Editing a minibinder against the toxin RelE

The starting design is a helical minibinder of 65 residues, lying across strands, loops and a short stretch of helix on the addiction module toxin RelE from Candidatus Yonathbacteria. All structures and binding effects described here are computed, not measured.

Target sequence: MYELAFAKSFRTSIKRLSQSKDSRIISARLEVVVESIRQRKTIDRKYKDHALRGEYLGYRECHIKPDVLLLYEVDEQMLLVTLVNIGSHSELFGS

Starting binder: MPAPLRSNSPAARAMRELVASGLERSAVRRVIRQLGLRSFREFRELKRAYFQTPEGREALRELRA

Backbone model:
């Protein structure tokens, strides 16, 4: 089972999303996805989990909703998952 | 396994600042650039070495809270 760490940007973004009209569905889906990651279980295919490339090599993303992406990093040697950020593609990647 | 980090080394200082930033991705990129690391794998090795020090273990505990 993995331990969780939370980046500052993730904490800031989740506070913002908690005030959105979609907060309940985002929270529910995020809880499911994070638990799957913690337990080293397969993330349901509907969340489109995948590794990033290029300048984001070493990070993964999955789609909580079409334009609510979870950015995270898994260190298998430390058994540590860092939740880096959550938000739209432009909020995470600037485009 | 890399050697244990000295608390006053440039690498230990960079990791301390990264943790203080809250593990921001931009700060991770800055550490990689500042220390001349060749890859994200080298960064992960440094991160693991730092989190094995007494200071790093305490920092990790706080990040998990």
């Amino acid at each position: 089972m993995y331990e969780l760490a939370f980046a500052k940007s993730f904490r800031t973004s989740i506070k913002r999303l908690s005030q959105s009209k979609d907060s309940r569905i985002i929270s529910a889906r995020l809880e499911v996805v994070v638990e799957s990651i913690r337990q080293r279980k397969t993330i349901d295919r509907k969340y489109k989990d995948h590794a990033l490339r290029g300048e984001y090599l070493g990070y993964r993303e999955c789609h909580i909703k079409p334009d609510v992406l979870l950015l995270y990093e898994v260190d298998e040697q430390m058994l540590l998952v860092t939740l880096v950020n959550i938000g739209s593609h432009s909020e995470l990647f600037g485009s | 396994m890399p050697a244990p980090l000295r608390s006053n080394s440039p690498a230990a200082r960079a990791m301390r600042e990264l943790v203080a930033s809250g593990l921001e991705r931009s700060a991770v990129r800055r550490v990689i650039r500042q220390l001349g690391l060749r890859s994200f794998r080298e960064f992960r090795e440094l991160k693991r070495a730092y989190f094995q020090t007494p200071e790093g273990r305490e920092a990790l505990r706080e990040l998990r809270a």

The binder's third helix supplies Phe40, Arg44, Lys47, Arg48 and Phe51, which cover target Gly58, Tyr59 and the stretch from Glu73 to Met78. Its second helix brings Arg25 and Arg29 to the target loop around Glu55. Binder Gly22 and Leu63 form backbone hydrogen bonds with target Lys8 and Phe6, respectively. Each round edits the best binder so far, called the template, and is compared with it.

Round 1 changes Arg25 to Trp, Phe40 to Lys and Ala65 to Trp. Predicted binding is impaired. In the template, Arg25 hydrogen-bonds to the backbone of target Glu55 and lies against Tyr56 and Tyr59, while Phe40 rests on target Gly58, Tyr59 and Glu73. Ala65 only grazes target Arg11. The variant cannot be placed reliably, and no single edit can take the blame.

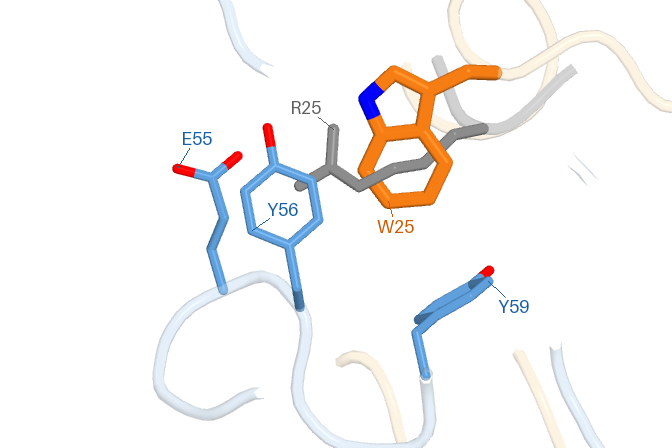
Arg25 to Trp beside target Glu55, Tyr56 and Tyr59, with the old side chain gray, the new one orange and target residues blue. Here and below, any dashes link polar atoms that lie close in one sampled model; the discussion ignores those that don't recur across predictions.

In round 2, Arg29 to Tyr, Arg44 to Tyr and Leu63 to Phe leave a weaker predicted binder. The two arginines form salt bridges with target Glu55 and Glu73, respectively, whereas Leu63 bonds through its backbone. The new pose is uncertain, but neutral tyrosines cannot replace those charge pairs, which may contribute.

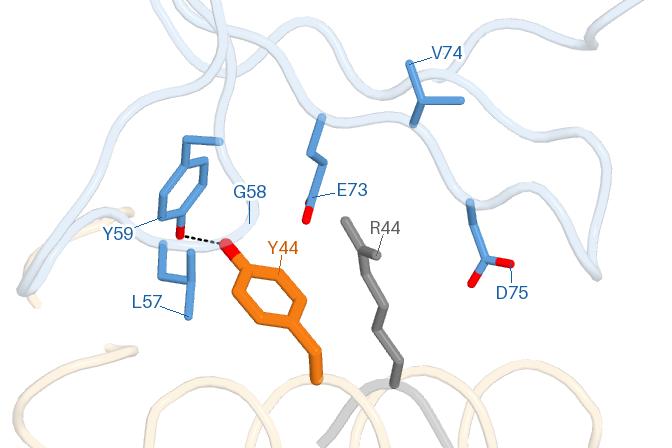
Arg44 to Tyr near target Gly58, Glu73, Val74 and Asp75.

Round 3 tries Phe40 to His, and the predicted effect is unfavorable. No dependable pose emerges. Histidine is smaller and more polar than phenylalanine, so it plausibly makes a poorer cover for target Gly58, Tyr59 and Glu73.

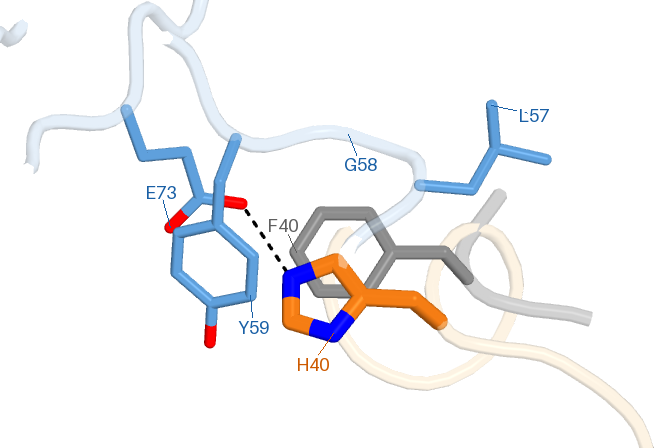
Phe40 to His with target Leu57, Gly58, Tyr59 and Glu73.

In round 4, Ser21 to Gly raises predicted binding greatly. Both residues only brush target Lys8, so direct contacts do not explain the gain. Glycine allows unusual backbone angles and may ease the turn out of the first helix, next to binder Gly22. The edit enters the template.

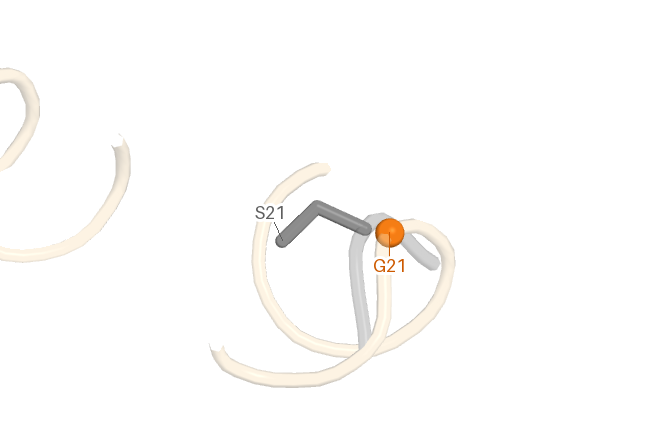
Ser21 to Gly, with no target residue near enough to draw.

In this binder, round 5's edit of Arg64 to Ala sharply reduces predicted binding. Arg64 lies against target Glu3, and the alanine variant has no trustworthy placement. A shorter side chain would give up that contact, though this alone hardly explains so large a drop.

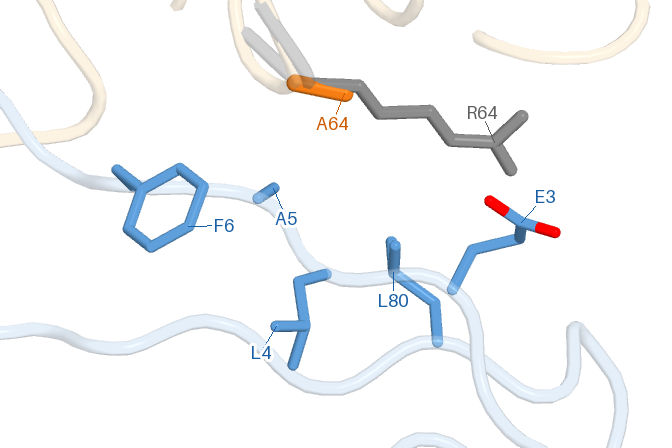
Arg64 to Ala beside target Glu3, Leu4, Ala5 and Phe6.

Round 6 is Phe40 to Met: modelled binding deteriorates greatly versus the template. Methionine still meets target Tyr59 and Glu73 but no longer covers Gly58. Glycine leaves its backbone exposed, and a flat ring probably fits that surface better than a flexible chain.

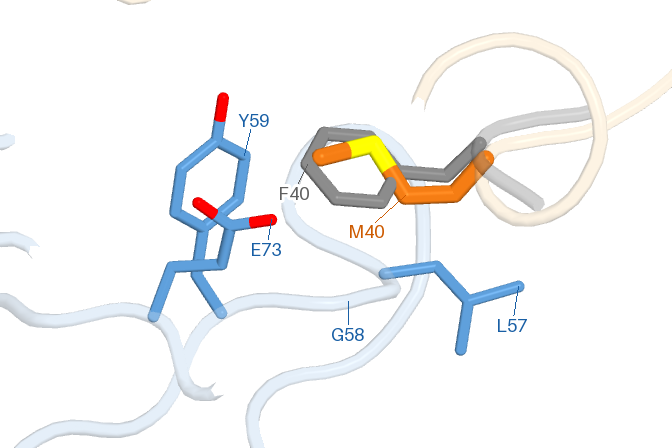
Phe40 to Met among target Leu57, Gly58, Tyr59 and Glu73.

Round 7 combines Glu24 to Ser, Arg25 to Val and Arg64 to Glu. Predicted binding is severely impaired. The original residues touch target Ser9, the Tyr56 and Tyr59 pair, and Glu3, respectively. Valine may fall short of the tyrosines, and glutamate may repel target Glu3, but with combined edits and an unresolved pose these remain guesses.

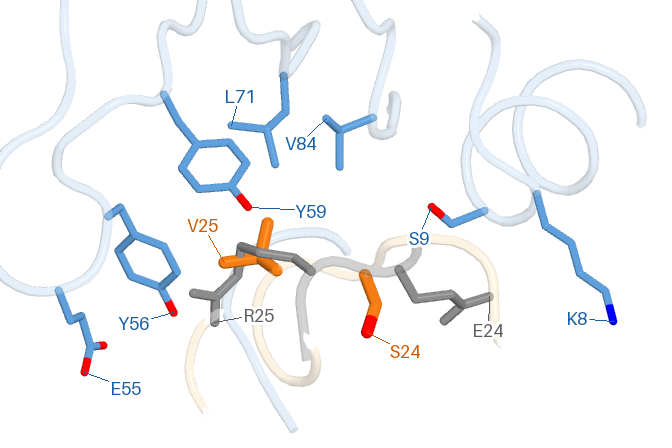
Arg25 to Val and Glu24 to Ser near target Lys8, Ser9, Tyr56 and Tyr59.

In round 8, Glu24 to Gln leaves a much weaker predicted binder. Glu24 rests against target Ser9, while the variant's contacts are unknown. Glutamine has nearly the same shape without the charge, so attraction to nearby target Lys8 may matter.

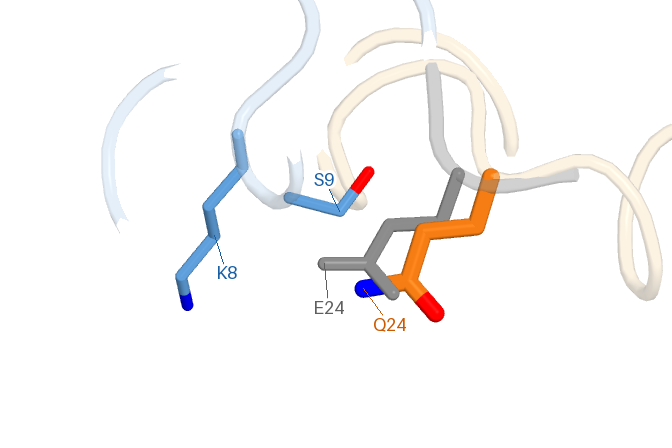
Glu24 to Gln beside target Lys8 and Ser9.

Round 9 changes Arg44 to Leu, with a strongly unfavorable predicted effect. Arg44 pairs with target Glu73 and hydrogen-bonds to the backbone of target Gly58 and Val74. A leucine side chain can do neither, which likely explains why the variant finds no settled position.

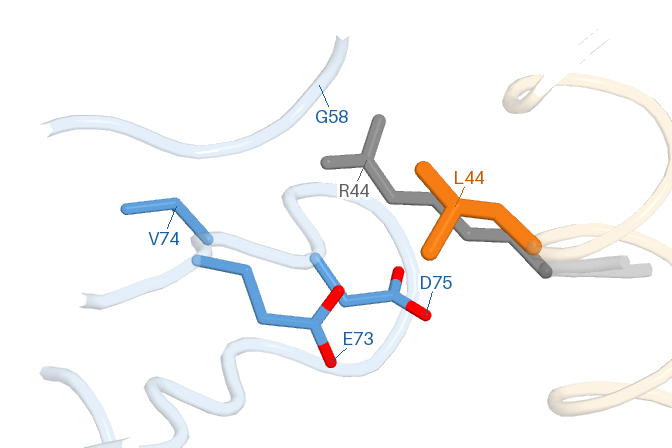
Arg44 to Leu with target Gly58, Glu73, Val74 and Asp75.

Round 10 brings Glu24 to Ser, Phe40 to Tyr and Leu46 to Ile. Here the edits lower predicted binding greatly. Leu46 has no lasting target contact, but the other edits alter residues that meet target Ser9 and the Gly58 patch. Losing a charge or burying a hydroxyl could be costly, though there is no reliable pose and the effects cannot be separated.

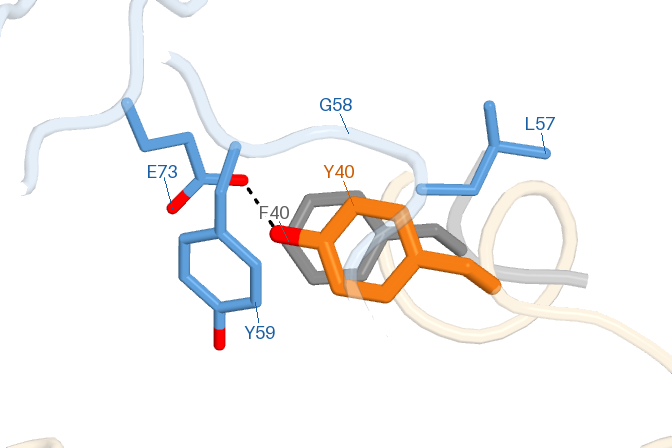
Phe40 to Tyr near target Leu57, Gly58, Tyr59 and Glu73.

In round 11, Ala12 to Leu boosts predicted binding. Neither residue keeps contact with the target, so the interface offers no direct explanation. Leucine may steady the binder's own fold around its first helix. Leu12 joins Gly21 in the template.

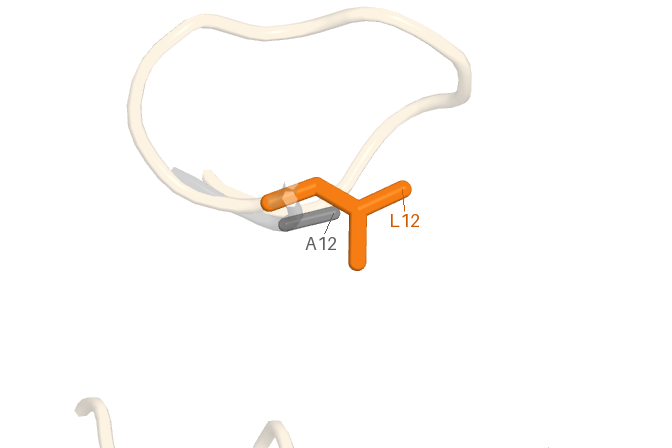
Ala12 to Leu, with no target residue within drawing distance.

Round 12 repeats Phe40 to Met: modelled binding deteriorates versus the updated template. Contact with target Gly58 again disappears, and binder Arg44 also loses its hydrogen bond to target Val74. The ring may therefore help seat its neighbor one helical turn away.

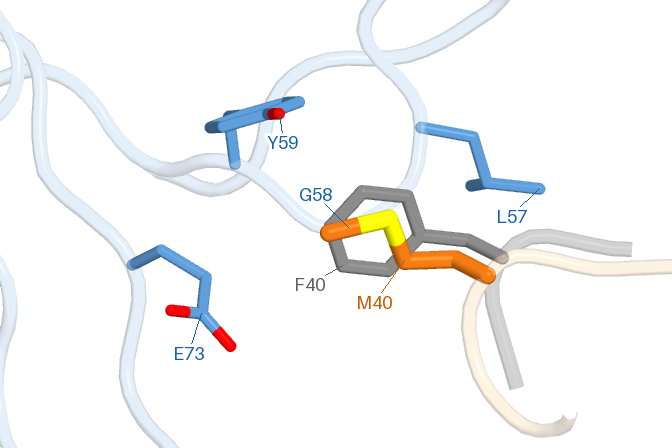
Phe40 to Met beside target Leu57, Gly58, Tyr59 and Glu73.

Under round 13's edit, Arg25 to Asn, predicted binding is impaired. Arginine spans target Tyr56 and Tyr59, whereas asparagine reaches only Tyr59, suggesting that length matters. Binder Arg44 also gains packing against target Asp75 while losing its packing against Glu73 and its bond to Val74.

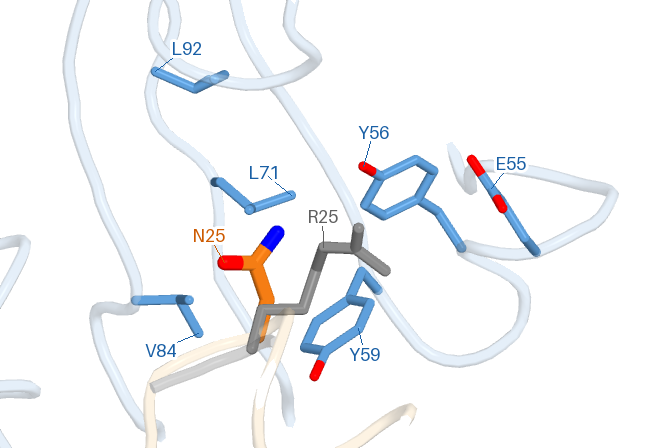
Arg25 to Asn with target Glu55, Tyr56 and Tyr59.

In round 14, Phe43 to Tyr, Lys47 to Arg and Arg64 to Ala leave a much stronger predicted binder. Lys47 pairs only with target Glu73, but arginine's broad charged end bridges both Glu73 and Asp75. Position 43 makes no steady target contact either way, and Ala64 gives up a salt bridge to target Glu3 and packing against Glu3 and Ala5. Elsewhere, binder Phe51 gains target Leu80, and binder Arg44 shifts its packing from target Glu73 to Asp75. The added salt bridge is a plausible contributor, but it is not tested alone. All three edits enter the template.

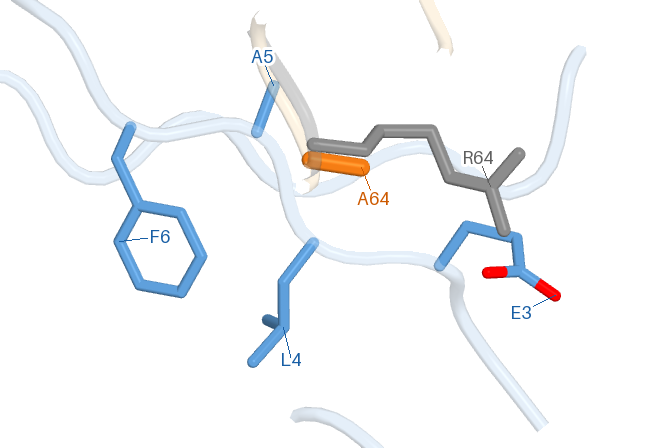
Arg64 to Ala near target Glu3, Leu4, Ala5 and Phe6.

Round 15 tries Ala65 to Glu, and the predicted effect is about neutral. Both residues merely skim target Arg11, and no salt bridge forms, perhaps because the chain end is mobile. The template keeps Ala65.

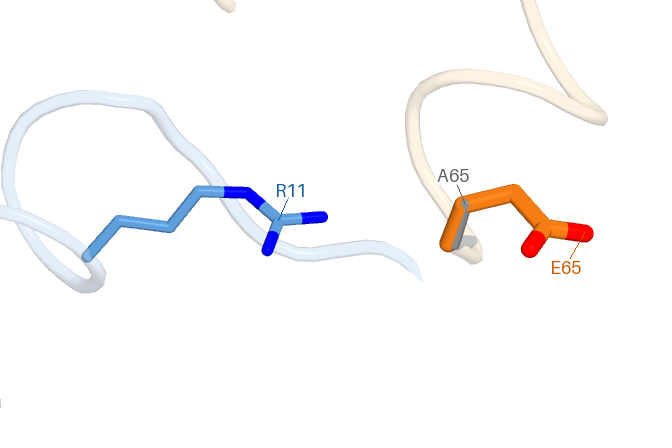
Ala65 to Glu beside target Arg11.

Round 16 combines Glu24 to Trp, Arg44 to Trp and Leu63 to Val. Here the edits lower predicted binding steeply. In the template, Glu24 lightly touches target Lys8 and Ser9, and the Leu63 backbone bonds to target Phe6 and Arg11. Tryptophan cannot reproduce Arg44's bonding to target Gly58, Glu73 and Val74. That loss is a likely factor, but the pose is uncertain and any of the edits could contribute.

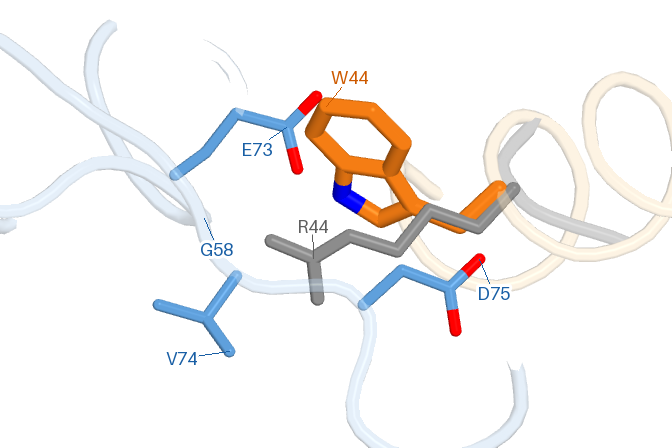
Arg44 to Trp, laid onto the template's pose, with target Gly58, Glu73, Val74 and Asp75.

In round 17, Ala64 to Arg does not appreciably alter predicted binding. Alanine only grazes the target, whereas arginine lies against target Glu3, but binder Phe51 loses target Leu80. The template keeps Ala64. This result points to Tyr43, Arg47 or both as the source of round 14's gain, and suggests that round 5's penalty depends on the surrounding sequence.

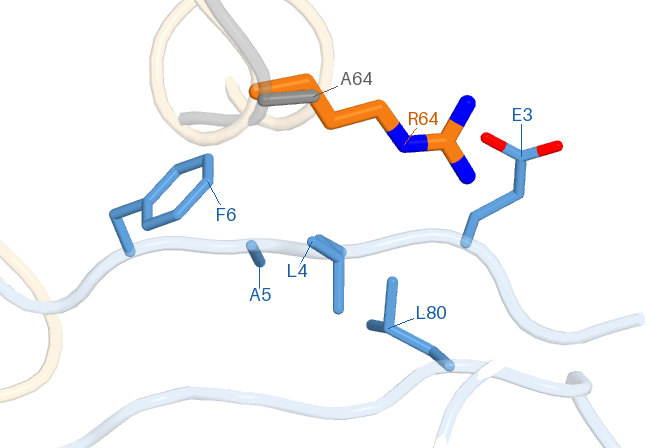
Ala64 to Arg with target Glu3, Ala5, Phe6 and Leu80.

The best design is the one from round 14, predicted to bind far better than the start, with a confidently modelled interface. It carries Ala12 to Leu, Ser21 to Gly, Phe43 to Tyr, Lys47 to Arg and Arg64 to Ala.

Final binder: MPAPLRSNSPALRAMRELVAGGLERSAVRRVIRQLGLRSFREYRELRRAYFQTPEGREALRELAA

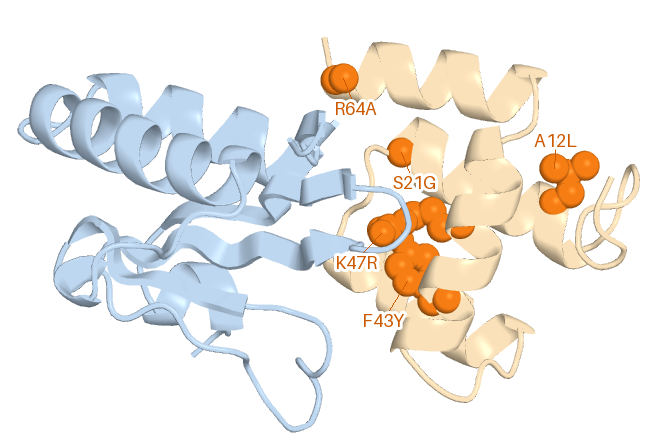
The final complex, with the target pale blue, the binder pale orange and side chains that differ from the start as orange spheres.

The predictions favor a binder that meets this target's acidic residues with arginines: Arg44, Arg47 and Arg48 around target Glu73 and Asp75, and Arg29 at target Glu55. They favor a long arginine at binder position 25, across target Tyr56 and Tyr59, and a flat, nonpolar phenylalanine at position 40, over target Gly58. Binder Phe51 and Leu60 provide hydrophobic cover for the patch at target Met78 and Leu80, while binder Gly22 and Leu63 supply backbone hydrogen bonds.

Outside those contacts, the predictions favor Leu12 and Gly21 in the binder, along with Tyr43 as tested together with Arg47, and the last two positions tolerate some change in the final design. They disfavor removing the charge at position 24, shortening Arg25, replacing Phe40, or trading Arg44 for an aliphatic or aromatic side chain.